A protein surface that mixes positive charges with exposed hydrophobic side chains poses a double problem: a binder must cover the greasy groups without stranding the charged ones away from water. Such a site, with lysine and arginine beside leucine and phenylalanine, was addressed here with a nanobody against a bacterial Asp23/Gls24 family envelope stress response protein. All structures and binding effects described were predicted by computation, and none was measured experimentally.

Target sequence: MVIEAEGYEVDKKVTLGLIKKAVGQVEGIHGIKRSLFKEGIKVKKSEEGLAISLELLISEGGFVPQIVEEVQKKVKEEIEKTLGTKVAKVDIKIRGIKSSS

Starting nanobody: QVQLVESGGGLVQAGGSLRLSCAVSGRTFSDYIMGWFRQAPGKEREFVAGIDSDGGETYVADSAKGRFTISRDNAKNSVYLQMDSLKPEDTALYYCAALSIYSGGSVLKPSSYQYWGQGTQVTVSS

Predicted complex (target, then binder):
Amino acid sequence: MVIEAEGYEVDKKVTLGLIKKAVGQVEGIHGIKRSLFKEGIKVKKSEEGLAISLELLISEGGFVPQIVEEVQKKVKEEIEKTLGTKVAKVDIKIRGIKSSS
Amino acid sequence: QVQLVESGGGLVQAGGSLRLSCAVSGRTFSDYIMGWFRQAPGKEREFVAGIDSDGGETYVADSAKGRFTISRDNAKNSVYLQMDSLKPEDTALYYCAALSIYSGGSVLKPSSYQYWGQGTQVTVSS
Repeated sequence: MVIEAEGYEVDKKVTLGLIKKAVGQVEGIHGIKRSLFKEGIKVKKSEEGLAISLELLISEGGFVPQIVEEVQKKVKEEIEKTLGTKVAKVDIKIRGIKSSS
Repeated sequence: QVQLVESGGGLVQAGGSLRLSCAVSGRTFSDYIMGWFRQAPGKEREFVAGIDSDGGETYVADSAKGRFTISRDNAKNSVYLQMDSLKPEDTALYYCAALSIYSGGSVLKPSSYQYWGQGTQVTVSS
């Protein structure tokens, strides 16, 4: 999927990379979980901006509400700062809790 | 580091059955989607079947639908491909492959998978 912003197009892989980078900056995240046909990151363009959906595994011992808020903040900041595209929402689904490796 | 070793291949007559096994070394087997691929001489490696990390979802390619069943046993770190009603066109080198649940990419594409076995030969005679 190609994402347009301010007279240019951004390859989906670039946008996914920025999201992964932002998630990786948040303490308490074990990782982004995928299934057979659902990648753990979905990005959809709408008139209000990008709608981002993440499926996360949380590290054992983390405080989920704080982690979720931090992920939402970091993802929105990274995308808006780097791409100039508004992020309308970041929906998060917690798929489980994992021991850190 | 994950290592995969396939077994169970061999020569079988058309209409027969084989069960392939893939032993997976490592303590994080439950963190991997597993896939079976096959490659006939002169052809590209093609997806055969895939199974989610907990076994809750499976998918079998159209060419094998209804004949092949993928399963896994996370306690034994193993994945299986039950192949029934075999046809000569199923003759190929069969590979198991592991795709981290933390990775992107299509389950159908070989390039999405991080670890591969050496393959086991399946030959189906007329």

Numbering is sequential along each chain and follows no antibody scheme. Target residues are always identified as such, and all others belong to the nanobody. Each variant was made from and compared with the baseline, the best design up to that point.

D52W+Y102M was computed to be unfavorable. Asp52 in CDR2 had rested against target Ser35, while Tyr102 in CDR3 had hydrogen-bonded to target His30 and packed against target His30, Gly31 and Leu57. The swaps added bulk at one position and removed a hydrogen-bonding ring at the other, but no reliable structure emerged to show which mattered.

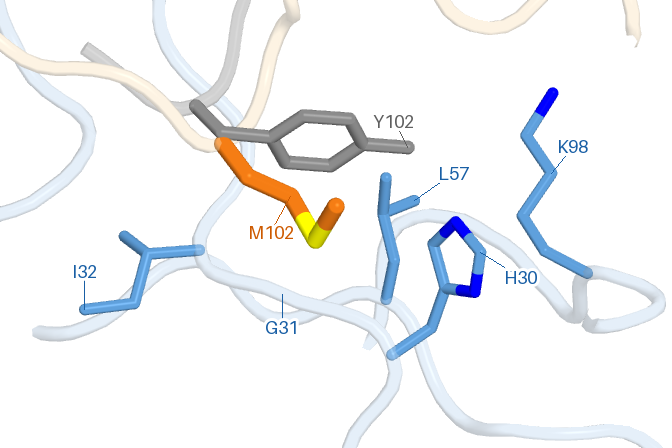
Y102M near target His30, Gly31 and Leu57, with the old side chain gray, the new one orange and target residues blue. Here and below, any dashes link polar atoms that lie close in one sampled model; the text goes by what most predictions agree on, which may be fewer bonds.

For G50F+D52G, the predicted effect was negative. Gly50 in CDR2 had only grazed target Leu36, and Asp52 had met target Ser35. A phenyl ring may not fit where glycine sat, and losing the aspartate side chain could loosen the loop, although the variant could not be placed with confidence.

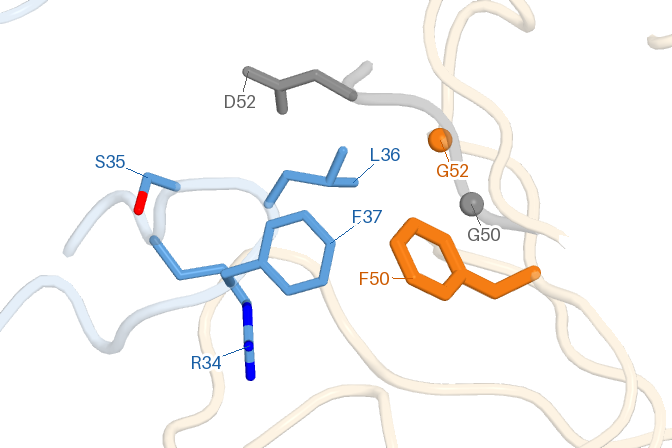
G50F and D52G beside target Ser35, Leu36 and Phe37.

E57S+S103G was predicted to be neutral, and the starting design remained the baseline. Glu57 in CDR2 had lain against target Leu36, and Ser103 in CDR3 had brushed target Arg34. Tolerance of shorter residues suggested that neither side chain was essential, though the new geometry was uncertain.

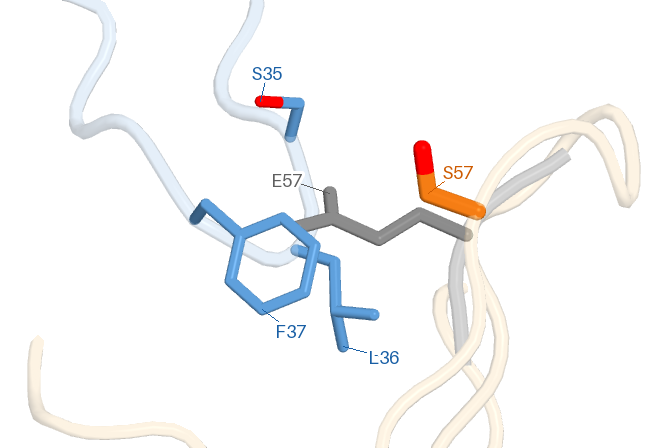
E57S beside target Ser35, Leu36 and Phe37.

With I101D, the modelled interaction got stronger, and this variant became the baseline. Ile101 in CDR3 had been hydrogen-bonded to target Arg34, backbone to backbone. Aspartate kept that bond and added salt bridges to target Lys33 and Lys98, a charge match that probably explained the gain. Nearby, Asp31 in CDR1 gained packing against target Lys98, Asp52 shifted from target Ser35 to Leu36, and Ile33 in CDR1 lost its contact with that leucine.

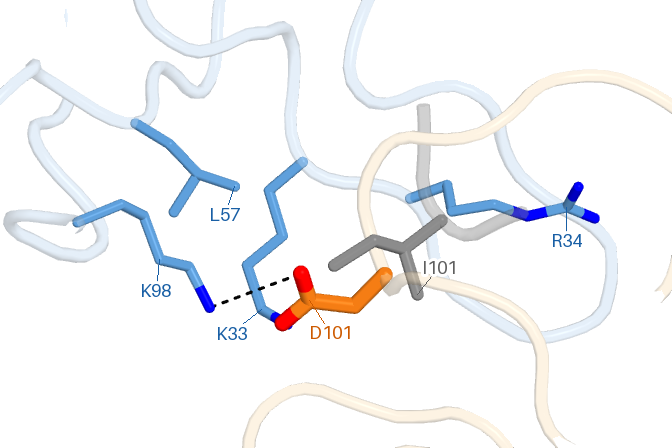
I101D with target Lys33, Arg34, Leu57 and Lys98.

The single swap D52M was predicted to be deleterious. Asp52 had contacted target Leu36, whereas methionine reached both target Ser35 and Leu36. The contacts did not explain the loss, since the longer side chain covered more of the target loop.

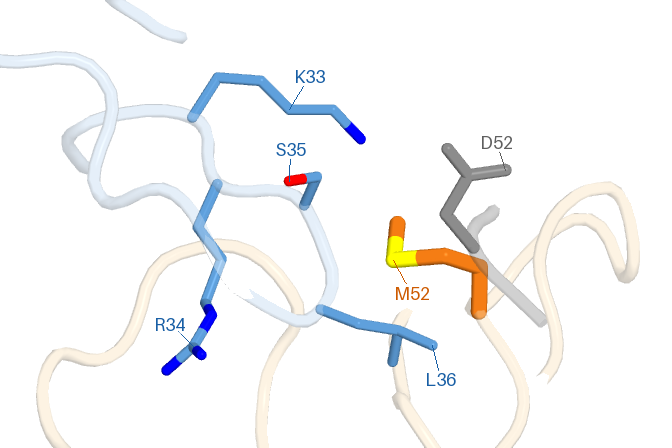
D52M alongside target Ser35 and Leu36.

D101E+G104R had a negative predicted effect. Glu101 retained the salt bridges to target Lys33 and Lys98 and the backbone bond to target Arg34, and it also reached target Leu57. In CDR3, Gly104 had skimmed target Arg34, and its replacement made only marginal contact with target Lys20, Arg34 and Glu39. An added positive charge near basic residues may have been costly, but the swaps were not tested separately.

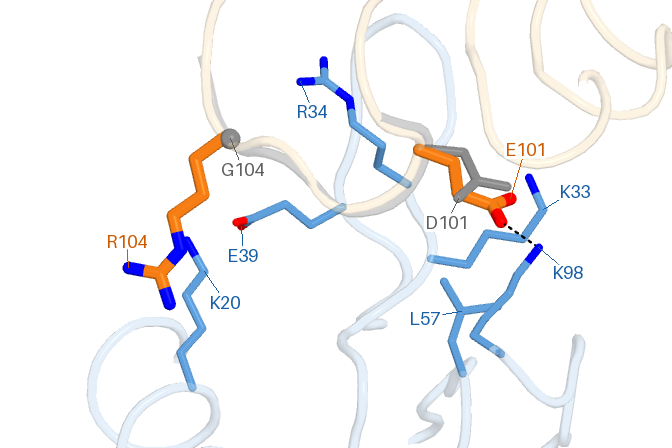
D101E and G104R among target Lys20, Lys33, Arg34, Glu39 and Lys98.

E57P+Y59W was computed to be strongly unfavorable. Glu57 and Tyr59 in CDR2 had covered target Leu36 and Phe37, respectively. Proline restricts the backbone and tryptophan needs more room than tyrosine, so either could have disturbed the fit to this hydrophobic pair. No dependable model of the complex was obtained.

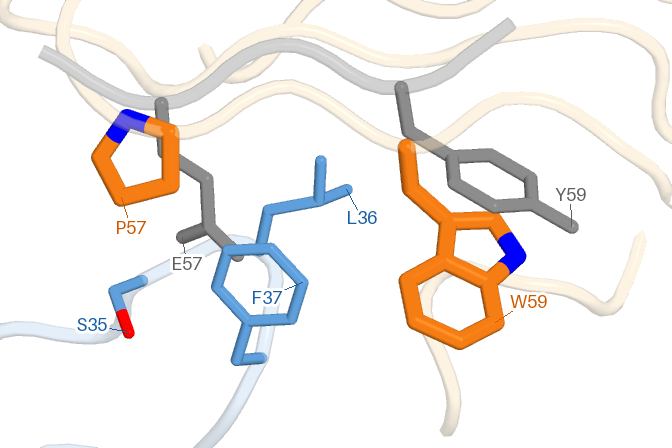
E57P and Y59W next to target Leu36 and Phe37.

With S53F+D54L, the modelled interaction got much weaker. Ser53 in CDR2 had hydrogen-bonded to target Lys33, and Asp54 had been just within reach of target Arg95. The variant's placement was unresolved, but hydrophobic side chains would plausibly be poor partners for these cationic groups.

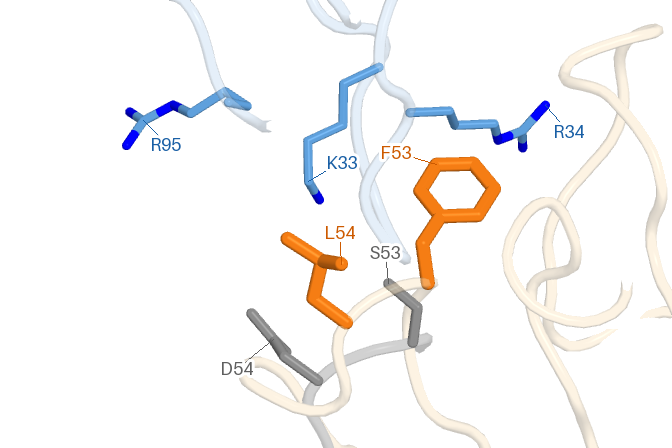
S53F and D54L near target Lys33, Arg34 and Arg95.

D52N+G105S was predicted to be very harmful. Asp52 had packed against target Leu36, and the backbone of Gly105 in CDR3 had hydrogen-bonded to target Arg34. Although modest in size, these swaps removed a charge and the conformational freedom of glycine. Either loss could have mattered, and the resulting structure was too uncertain to distinguish them.

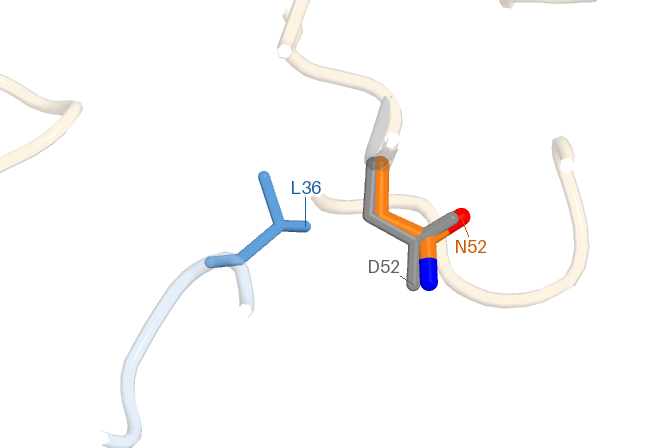
D52N near target Leu36, with the variant superimposed on the earlier design's pose.

The predicted effect of Y59F+G105L was negative. Phe59 still met target Phe37, and Leu105 preserved the backbone bond to target Arg34. Packing was even added, between Ile33 and target Leu36 and between Asp101 and target Lys33. The contacts thus left the loss unexplained, with the missing hydroxyl or strain in CDR3 as possible causes.

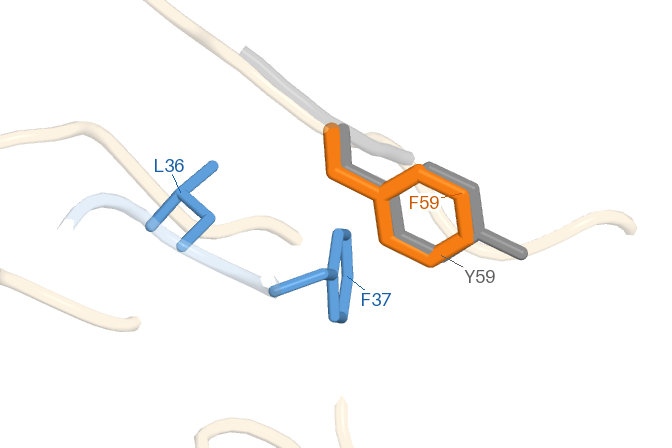
Y59F beside target Leu36 and Phe37.

S53I was predicted to be strongly deleterious. Isoleucine lacks the hydroxyl with which serine could hydrogen-bond to target Lys33, and the variant had no well-defined binding geometry. Together with S53F+D54L, this suggested that a bulky nonpolar residue was ill suited to the position facing that lysine.

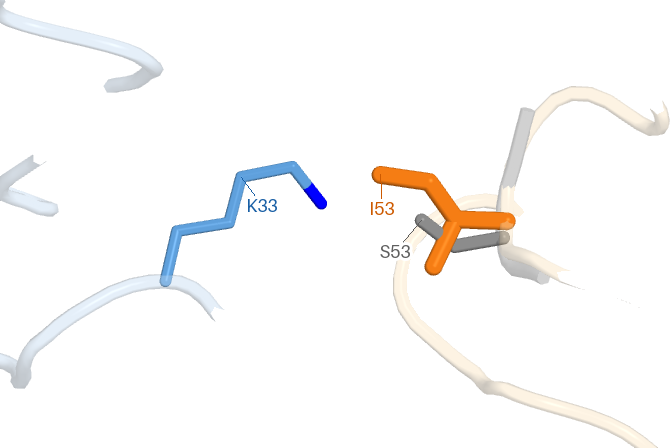
S53I near target Lys33, with the variant overlaid on the earlier design's pose.

G105V made the modelled interaction much weaker. Gly105 had bonded to target Arg34 through its backbone, and with valine the complex could not be reliably modelled. Every replacement tried here, whether serine, leucine or valine, accompanied a loss, so the loop may depend on the small size or flexibility of glycine.

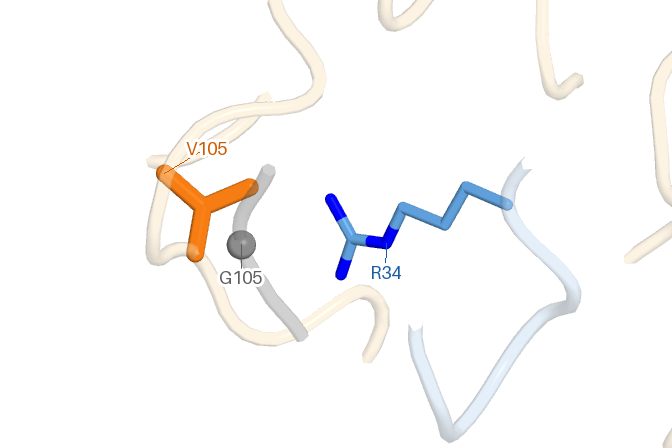
G105V next to target Arg34.

D101I+Y102V was computed to be strongly favorable and became the baseline. The restored Ile101 gave up the salt bridges, packed against target Lys33 and Leu57, and kept its backbone bond to target Arg34. Tyr102 had contacted target His30 and Leu57, whereas Val102 sat against target His30 and Gly31. Ile33 regained target Leu36 and Asp52 regained target Ser35, while Ser53 lost its hydrogen bond to target Lys33.

This design differed from the starting nanobody only by Y102V, so its advantage over the start belonged to that swap. The compact valine may have let neighboring Ile101 settle against target Leu57. Valine was never paired with Asp101, so the better residue at 101 in this setting remained unknown.

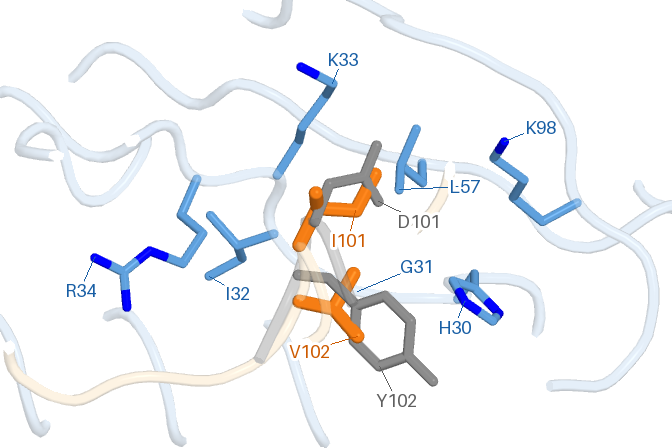
D101I and Y102V with target His30, Gly31, Lys33, Leu57 and Lys98.

T58S+V107I was predicted to be harmless but offered no clear gain and was not kept. Position 58 in CDR2 stayed at the fringe of target Leu36. In CDR3, Val107 had contacted target Leu36, and isoleucine extended to target Phe37 as well, without that added contact improving the pair's outcome.

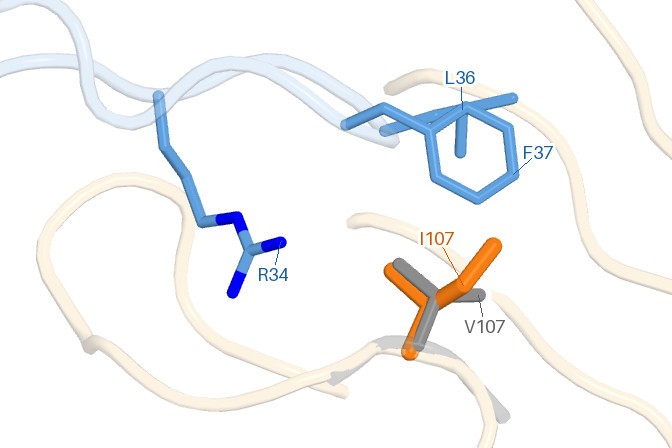
V107I near target Arg34, Leu36 and Phe37.

D52M+S53D had a positive predicted effect, and both swaps entered the baseline. Ser53 had by now only grazed target Lys33, whereas Asp53 formed a salt bridge with it. Met52 spanned target Ser35 and Leu36, where aspartate had met only the serine. Leu108 also gained contact with target Phe37, and Ile33 lost target Ser35. Because D52M alone had been unfavorable earlier, its value probably depended on context: Asp53 may have replaced the lost negative charge in a better location, or the altered CDR3 may have changed the fit.

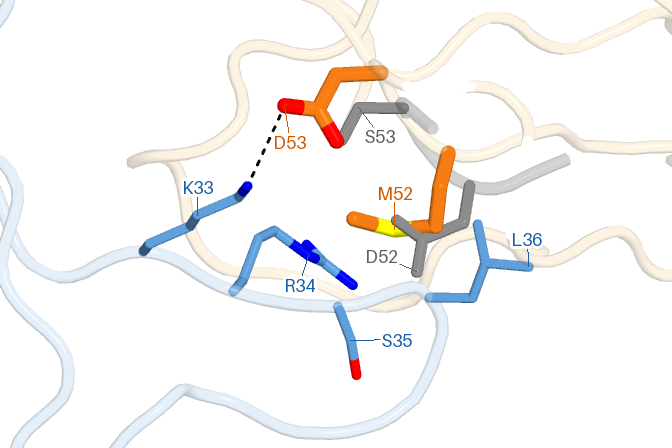
D52M and S53D alongside target Lys33, Ser35 and Leu36.

I101E+G104E was computed to be highly unfavorable. Ile101 had packed against target Lys33 and Leu57 and bonded to the backbone of target Arg34, a residue that Gly104 touched only lightly. Despite the basic surroundings, the glutamates yielded no trustworthy structure. Lost hydrophobic packing may have contributed, as may the loss of Gly104, which was also replaced in the unfavorable D101E+G104R.

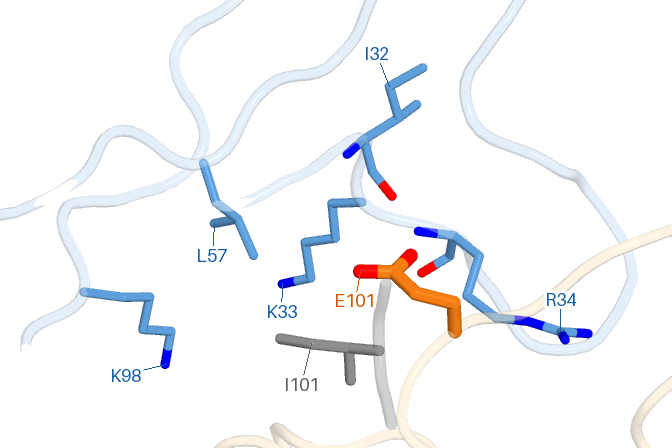
I101E near target Lys33, Arg34, Leu57 and Lys98, with the variant superimposed on the earlier design's pose.

With I51L+Y59Q, the modelled interaction got weaker. Position 51 in CDR2 remained peripheral to target Leu36, Gln59 still contacted target Phe37, and Glu57 gained a hydrogen bond to the backbone of target Leu36. Glutamine may have been a poorer partner for the phenyl ring than tyrosine, although an effect of Leu51 on loop shape could not be excluded.

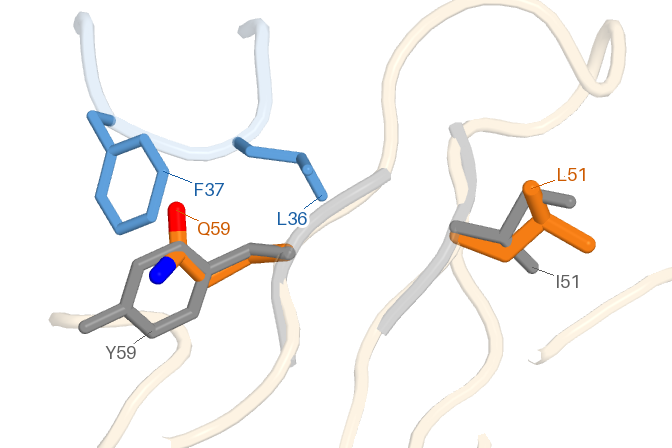
I51L and Y59Q near target Leu36 and Phe37.

I51N+M52L was predicted to be harmful. Asn51 stayed marginal to target Leu36, and Leu52 covered target Ser35 and Leu36 as methionine had. Asp53 lost its salt bridge to target Lys33, while Asp54 gained bridges to target Lys33 and Arg95 and Glu57 bonded to the backbone of target Leu36. This pattern suggested a rearranged CDR2 whose new polar contacts did not repay the cost.

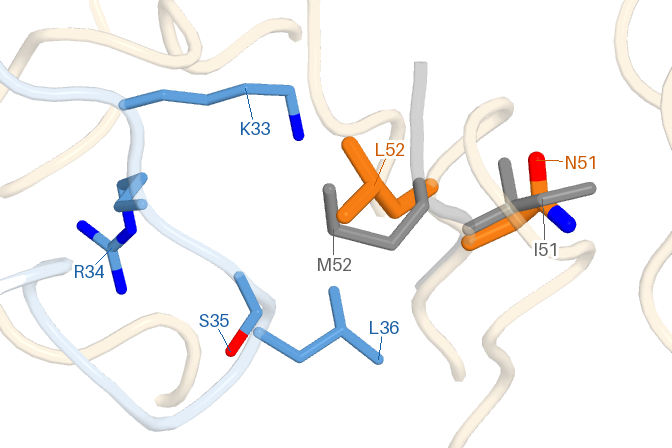
I51N and M52L beside target Lys33, Ser35 and Leu36.

The best design overall carried D52M+S53D+Y102V. Its interface was modelled with confidence, and its predicted interaction was far more favorable than that of the start.

Final nanobody: QVQLVESGGGLVQAGGSLRLSCAVSGRTFSDYIMGWFRQAPGKEREFVAGIMDDGGETYVADSAKGRFTISRDNAKNSVYLQMDSLKPEDTALYYCAALSIVSGGSVLKPSSYQYWGQGTQVTVSS

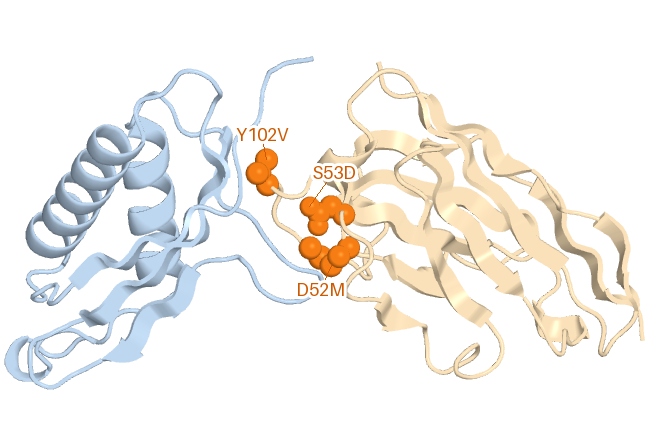
The final complex, with the target pale blue, the nanobody pale orange and side chains differing from the start as orange spheres.

For this target, the predictions favored a CDR3 that combined compact hydrophobic side chains with backbone hydrogen bonds. Val102, the clearest individual gain, sat against target His30 and Gly31, Ile101 lay against target Lys33 and Leu57, and the backbones at 101, 103 and 105 held target Arg34. Target Leu36 and Phe37 were best covered by largely nonpolar or aromatic groups, supplied by Ile33, Met52, Tyr59, Val107 and Leu108. Short acidic side chains suited the lysines, with Asp31 facing target Lys98 and Asp53 facing target Lys33, and Met52 was favored only in the design that also carried Asp53.

The predictions argued against bulky hydrophobic residues at 53 and against replacing Gly105. On the less direct evidence of paired swaps, they also favored leaving Gly50, Ile51, Tyr59 and Gly104 unchanged and avoiding proline at 57. Extra salt bridges or packing contacts did not by themselves ensure a better prediction.